Interviewer: What chemical problem does this site pose for a binder?

Designer: The target is 2-amino-4-hydroxy-6-hydroxymethyldihydropteridine pyrophosphokinase from Bacteroidota, an enzyme of folate synthesis. The site mixes greasy side chains, acidic loops and an exposed strand edge, so a binder has to cover hydrophobic surface while satisfying the polar groups beside it. Every structure and binding verdict here comes from computation, not experiment.

Interviewer: The target's sequence is: MLNGFFCGILPQIFLRLKFFMNNLVYLLLGGNQGNVKESFAQTLLLIEEFVGNVVDHSPIYKTEPWGFQCDNPFLNQVIMVNTDLDPGQLLKMVLMIEEKMGRKRESSAGKYSSRPIDIDILFYNDFIIESEDLIVPHPRLHRRNFALIPLNDLSPELCHPLLKKTVAELVISCDDSLSVVKYADETHE

The starting design, a 63-residue minibinder, is: MEFKVRKELSPEEKEMVVEMGETEPDVTKEDGIYKITVRDGNDVTEYIVKDGWLIEIRNYLEQ

A model of the two together, with the target as the first chain:
Amino acid sequence: MLNGFFCGILPQIFLRLKFFMNNLVYLLLGGNQGNVKESFAQTLLLIEEFVGNVVDHSPIYKTEPWGFQCDNPFLNQVIMVNTDLDPGQLLKMVLMIEEKMGRKRESSAGKYSSRPIDIDILFYNDFIIESEDLIVPHPRLHRRNFALIPLNDLSPELCHPLLKKTVAELVISCDDSLSVVKYADETHE
Amino acid sequence: MEFKVRKELSPEEKEMVVEMGETEPDVTKEDGIYKITVRDGNDVTEYIVKDGWLIEIRNYLEQ
């Protein structure tokens, strides 16, 4: 929503450009440190506050290297967000959210604090975006089961704007050897 | 920040850009290139449209 100079009255150009401002984006959440499920839930709240409306999300998926269980498995989740942010604004907010979820070093001893969440932009509408700071769709998306599998849960028919293949087709052609399975909630009473 | 973009506009979107280039002060046209400026306070976004394609998005702060 515009503010300040046009409070209470939307400019004519803003109303006509609504199709540029209702953007469907796919974000990939990732993490393997601390309580990752809680970090994902907290991240969704921040996305609702600063980025836009969360339309849907995949199940959380677990990646185990070479098919064996790790103490700290990597978890991923894809979320669909409807946002009015342009790609630059979106990138800024994603980076700000990552910073809020992580910490800088506490001391000059050189120890680096863990970062509990990574947020990648997988798609921004059907745009092909290239810059020093942002490439969308990610150039290696088609090779990464940890992104493709959760994305396939949400939108198997979504067409990659550069590769001209659906997500479902990309899953079939992907030769990633990593095991990606749904993460089971083990909180039993 | 500047983002190179490749997005062909739909026929409806192309018509809207042409109309805005004739009617809106925030839309300028030079040599077949449309620049569409959208402001939200100090946050400025420019969309560059050439030959029915969105080819660049610029985002910056003014003042």
């Amino acid at each position: 929503m515009l503010n300040g100079f046009f409070c209470g009255i939307l400019p004519q150009i803003f109303l006509r450009l609504k199709f540029f401002m209702n953007n469907l984006v796919y974000l990939l959440l990732g993490g393997n440190q601390g309580n990752v499920k809680e970090s994902f839930a907290q991240t969704l709240l921040l996305i609702e506050e600063f980025v836009g409306n969360v339309v849907d999300h995949s199940p959380i998926y677990k990646t185990e290297p070479w098919g064996f269980q790790c103490d700290n498995p990597f978890l991923n989740q894809v979320i669909m967000v409807n946002t009015d942010l342009d790609p630059g604004q979106l990138l800024k907010m994603v980076l700000m959210i990552e910073e809020k979820m992580g910490r800088k070093r506490e001391s000059s001893a050189g120890k680096y604090s863990s970062r509990p969440i990574d947020i990648d932009i997988l798609f921004y509408n059907d745009f092909i975006i290239e810059s020093e700071d942002l490439i969308v769709p990610h150039p290696r998306l088609h090779r990464r089961n940890f992104a493709l599998i959760p994305l396939n849960d949400l939108s198997p028919e979504l067409c990659h704007p550069l590769l001209k293949k659906t997500v479902a087709e990309l899953v079939i052609s992907c030769d990633d050897s990593l095991s990606v399975v749904k993460y089971a909630d083990e909180t039993h009473e | 920040m500047e983002f190179k973009v490749r997005k062909e506009l739909s026929p409806e979107e192309k018509e809207m850009v042409v109309e805005m280039g004739e009617t809106e002060p925030d839309v300028t046209k030079e040599d077949g290139i449309y620049k569409i400026t959208v402001r939200d306070g100090n946050d400025v976004t420019e969309y560059i449209v050439k030959d029915g394609w969105l080819i660049e998005i610029r985002n910056y702060l003014e003042q």

In the first round, is L9M deleterious to binding?

Designer: No, it is predicted to be neutral. Position 9 lies in a binder loop, where neither leucine nor methionine makes steady contact with the target in this design. The working design, meaning the best so far, keeps leucine.

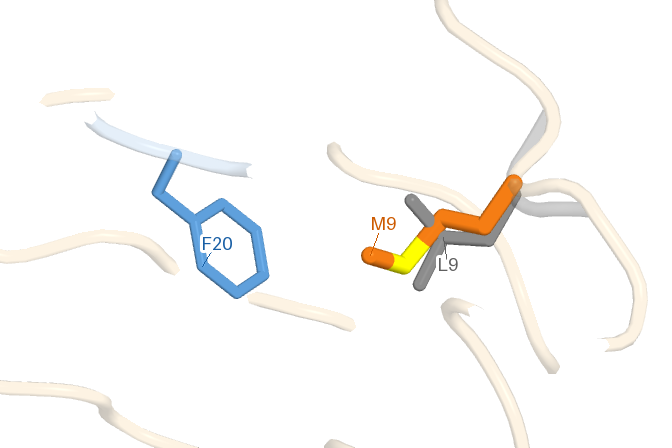
L9M near target F20, with the old side chain in gray, the new one in orange and target residues in blue. In every panel, a dashed line is a polar contact in that particular model; the discussion ignores those that don't recur across predictions.

Interviewer: Does the M16Q variant outperform the working design?

Designer: No, they are predicted to perform alike. On the binder's first helix, methionine rests against target R16, whereas glutamine rests against target L17. A flexible side chain of similar length seems to trade one contact for another, and methionine stays.

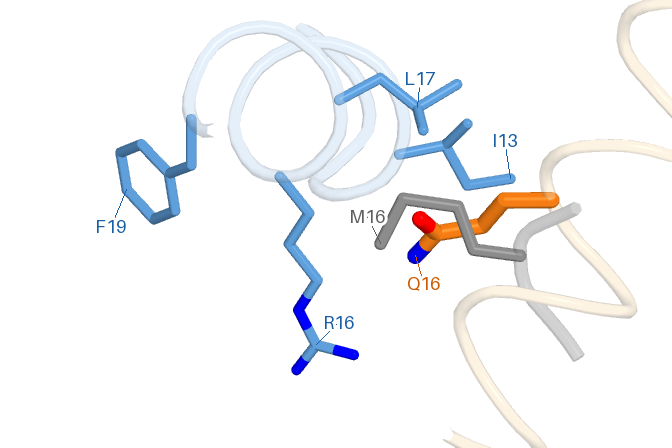
M16Q with target I13, R16, L17 and F19.

Interviewer: Does E13A represent an improvement in binding?

Designer: No, a predicted regression. Binder E13, on the same helix, lies against target F19, and with alanine the complex cannot be modelled with confidence. Although glutamate is charged, its methylene groups can cover an aromatic ring, which alanine is probably too short to reach.

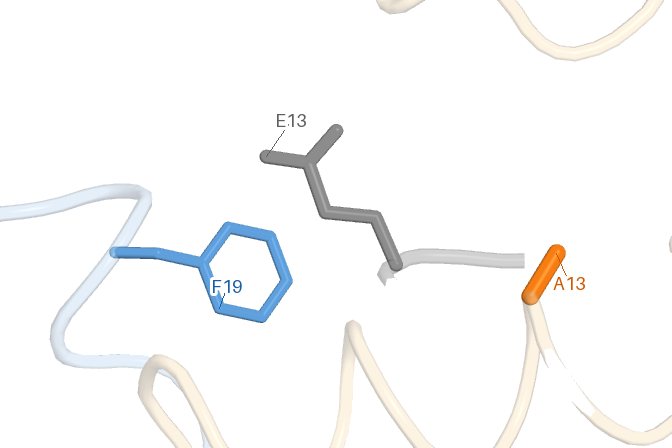
E13A laid onto the earlier design's pose, with target F19.

Interviewer: Does the K7M variant bind more tightly than the working design?

Designer: No, predicted binding is weaker. K7, on the binder's first strand, leans on target D126 and F127 and forms a salt bridge with the aspartate. The methionine variant has no reliable placement. It keeps a long, greasy chain but offers D126 no polar partner, which may be the cost.

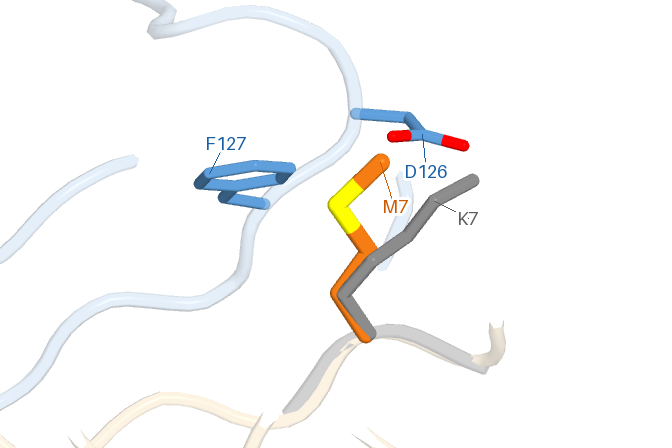
K7M laid onto the earlier design's pose, with target D126 and F127.

Interviewer: Does N59K weaken the interaction?

Designer: Yes, it is predicted to weaken it. N59, on the binder's fifth strand, hydrogen bonds to target D86, and with lysine the pose becomes uncertain. A positive charge might seem to suit an aspartate, but lysine may be too long to take over from the compact amide.

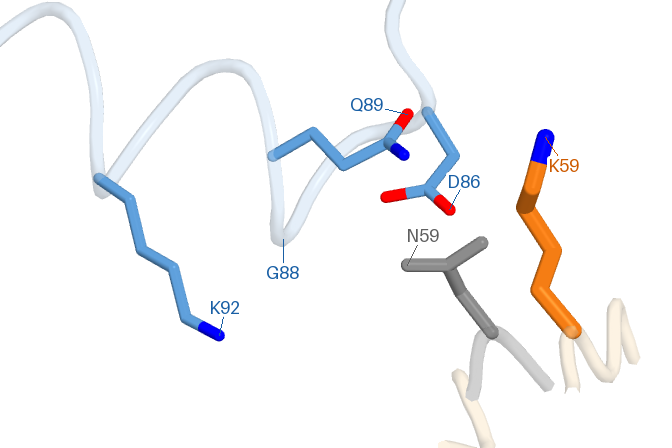
N59K with target D86, G88, Q89 and K92.

Interviewer: Is K4Q deleterious?

Designer: No, it is neutral in the prediction. Position 4, on the binder's first strand, makes a backbone-to-backbone hydrogen bond with target E130, and glutamine preserves it. That bond uses no side-chain atoms, which likely explains the tolerance. The working design keeps lysine.

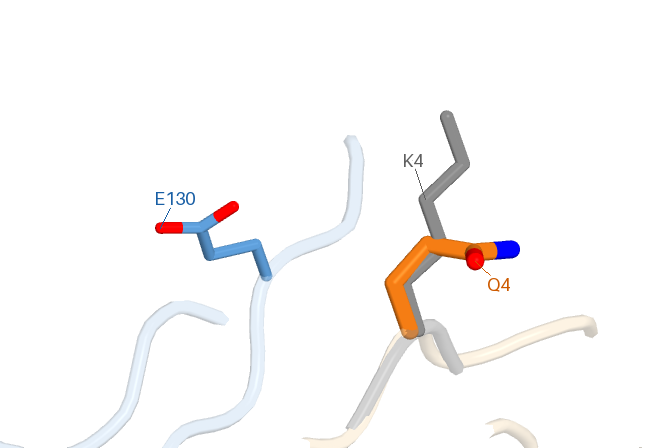
K4Q with target E130.

Interviewer: Does the R6H variant outperform the working design?

Designer: No, it is expected to underperform. Binder R6 pairs its backbone with target I128 and also packs against that residue. Histidine leaves no dependable pose. It could in principle make the same backbone bond, so I infer that arginine's side chain contributes too.

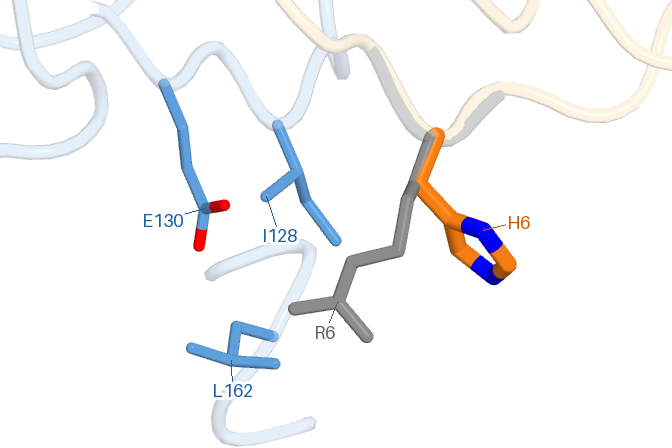
R6H with target I128, E130 and L162.

Interviewer: Is E13N an improvement?

Designer: No, the prediction is a regression. The glutamate's contact with target F19 gives way to an uncertain pose, as it does with alanine. Polarity alone is apparently not enough. Both replacements are shorter and uncharged, so either reach or charge could matter.

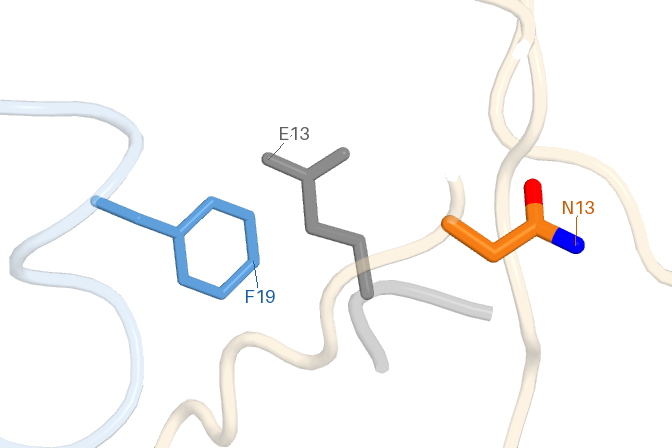
E13N laid onto the earlier design's pose, with target F19.

Interviewer: Does the N59E variant bind more tightly?

Designer: No, its computed binding is weaker. Asparagine can donate a hydrogen bond to target D86, whereas glutamate would bring a second negative charge near it. That mismatch plausibly explains why no convincing complex emerges.

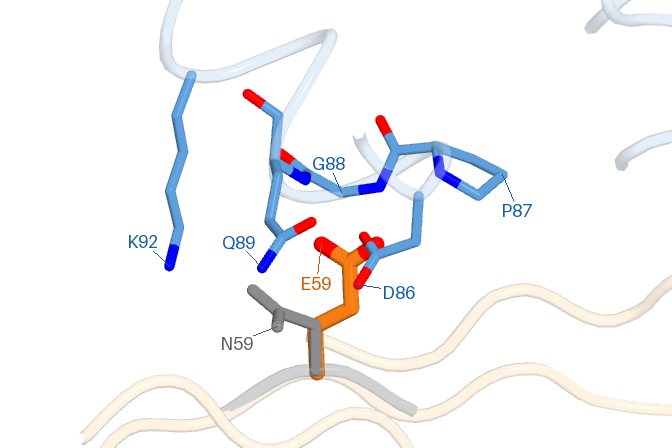
N59E laid onto the earlier design's pose, with target D86, P87, G88, Q89 and K92.

Interviewer: Does N59D weaken the interaction?

Designer: Yes, according to the prediction. Again the binder has no trustworthy placement. Aspartate is almost the same shape as asparagine, so size is an unlikely culprit. The comparison points instead to the loss of the amide's donor and the arrival of an acid beside target D86.

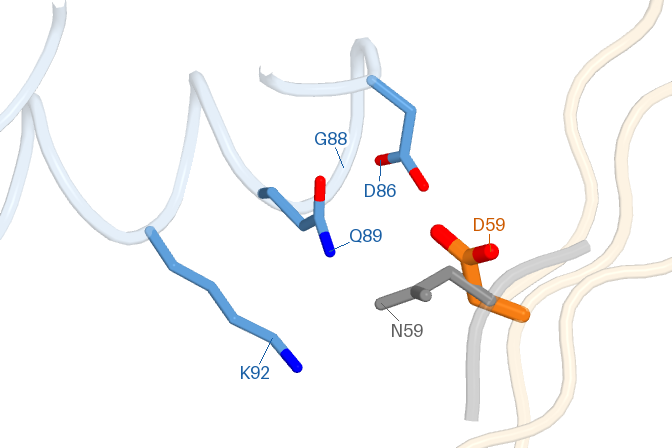
N59D with target D86, G88, Q89 and K92.

Interviewer: Is R6M deleterious?

Designer: Yes, it is predicted to be deleterious. Methionine might be expected to mimic arginine's packing against target I128, yet the pose is unresolved, as with histidine. Arginine's full length or its charge may be needed, though its contacts don't reveal which.

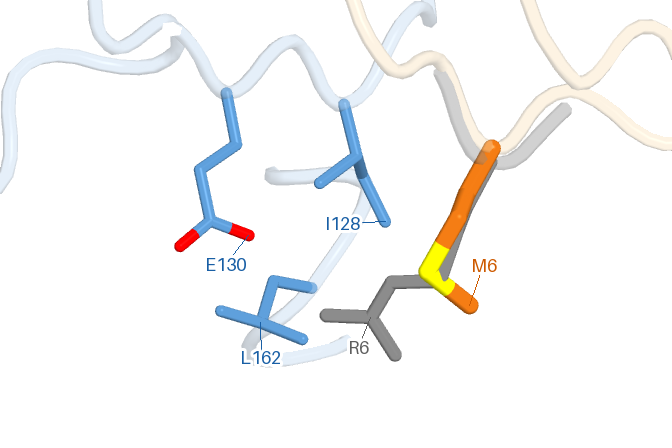
R6M with target I128, E130 and L162.

Interviewer: Does the K7H variant outperform the working design?

Designer: Yes, it is predicted to outperform it by a wide margin. Histidine replaces the salt bridge to target D126 with a hydrogen bond and still lies against target F127. Its ring plausibly serves both neighbours, offering the polar group that methionine lacks and a flat face for the phenylalanine, with less flexibility than lysine. K7H enters the working design.

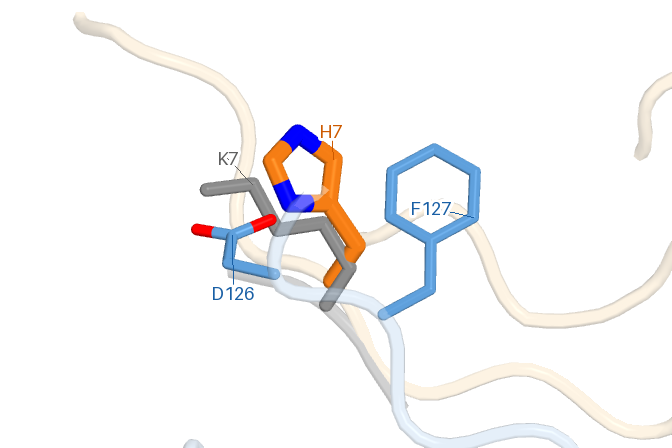
K7H with target D126 and F127.

Interviewer: Does F3L represent an improvement?

Designer: Yes, a predicted improvement. On the binder's first strand, phenylalanine touches target P87, G88, I129, S131 and L134. Leucine keeps the hydrophobic partners, P87, I129 and L134, and lets the others go. Elsewhere, binder M1 gains contact with target L91, while binder T45 eases away from target D86. The smaller side chain may let this end of the strand settle more snugly. F3L is carried forward.

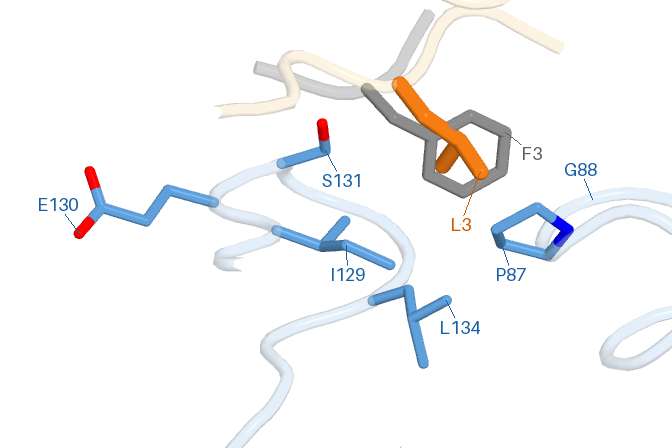
F3L with target P87, G88, I129, E130, S131 and L134.

Interviewer: Does the T45S variant bind more tightly than that design?

Designer: Yes, it is predicted to bind more tightly. Threonine, on the binder's fourth strand, now only grazes target D86 and Q89, whereas serine hydrogen bonds to Q89. Binder L9 also comes to rest on target F19, and binder N59 on target G88. Dropping the methyl group may free the hydroxyl to aim better. T45S joins K7H and F3L.

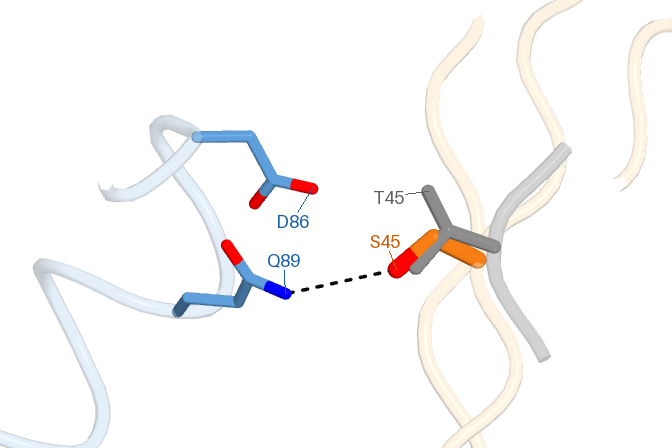
T45S with target D86 and Q89.

Interviewer: Does N59A weaken the interaction?

Designer: Yes, the modelled interaction weakens. Asparagine's hydrogen bond to target D86 and its packing against G88 both disappear, leaving alanine without a lasting contact. Binder K4 also loses a backbone hydrogen bond to target S131. Since alanine adds neither charge nor bulk, this suggests that the amide is useful in itself.

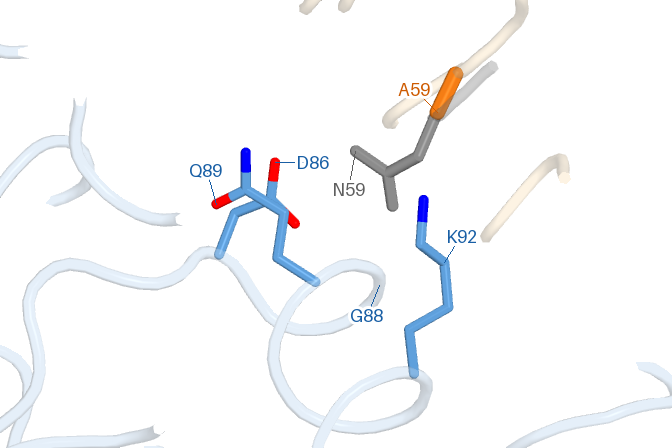
N59A with target D86, G88, Q89 and K92.

Interviewer: Is L9R deleterious?

Designer: Yes, severely so in the prediction. The loop leucine now sits against target F19, and with arginine no credible pose is found. A charged group probably suits this hydrophobic contact poorly. The neutral L9M result fits that reading, since methionine is also hydrophobic, although it belongs to a design in which this contact is not yet established.

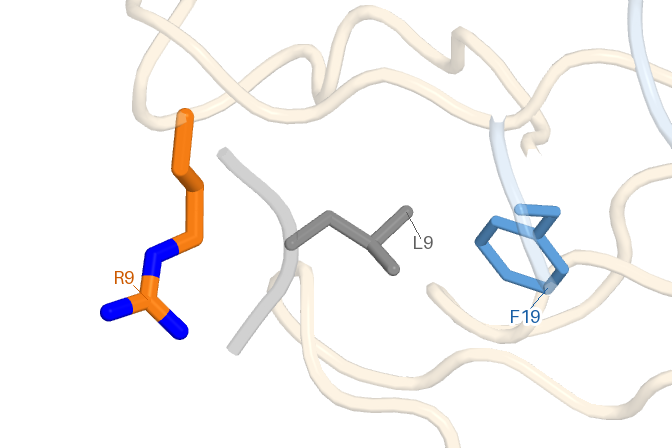
L9R laid onto the earlier design's pose, with target F19.

Interviewer: Does the V49I variant outperform the working design?

Designer: No, they are expected to perform alike. Valine, on the binder's fourth strand, only brushes target F19, while the longer isoleucine packs against it. The added contact brings no clear predicted benefit, perhaps because other binder residues already cover that ring. Valine stays.

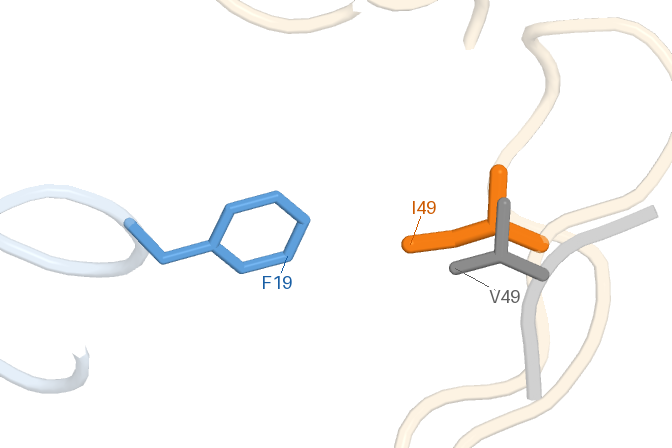
V49I with target F19.

Interviewer: Which design comes out best overall?

Designer: The one carrying F3L/K7H/T45S. It is predicted to bind far better than the starting design, and its interface is modelled with confidence. Its sequence is: MELKVRHELSPEEKEMVVEMGETEPDVTKEDGIYKITVRDGNDVSEYIVKDGWLIEIRNYLEQ

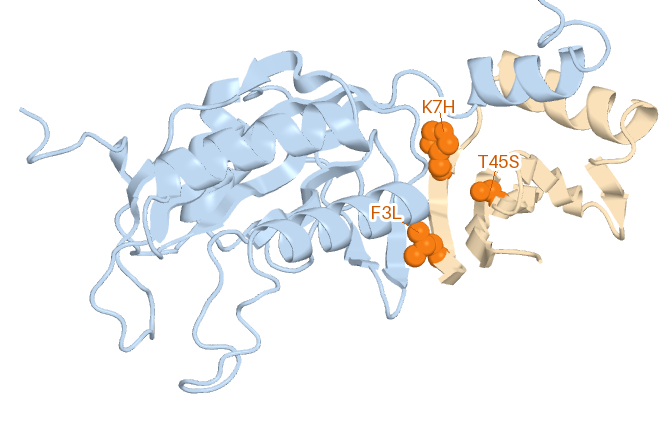
The whole final complex, with the target in pale blue, the binder in pale orange and the side chains that differ from the start as orange spheres.

Interviewer: So what does this target want from a binder?

Designer: The predictions favor a first strand that pairs with the target's strand edge, through backbone bonds from binder positions 4 and 6 to target E130 and I128. Position 4 accepts lysine or glutamine, but position 6 prefers arginine to histidine or methionine. Position 7 does best with histidine, which engages both target D126 and F127. At position 3, leucine suits the patch of target P87, I129 and L134 better than the bulkier phenylalanine.

Around target D86 and Q89, the predictions favor compact, neutral hydrogen-bonding side chains, namely serine at binder position 45 and asparagine at 59. Target F19 is best met by a hydrophobic residue at 9 and glutamate at 13. Binder M1, V5, Y47, L54 and I57 add packing, and binder E12 forms a salt bridge with target K18, though no round tests these.

The substitutions to avoid, on these predictions, are a charged residue or alanine at 59, arginine at 9, a shorter uncharged side chain at 13, and a residue at 7 with nothing polar to offer target D126. Positions 16 and 49 tolerate the substitutions tried, but gain nothing clear from them.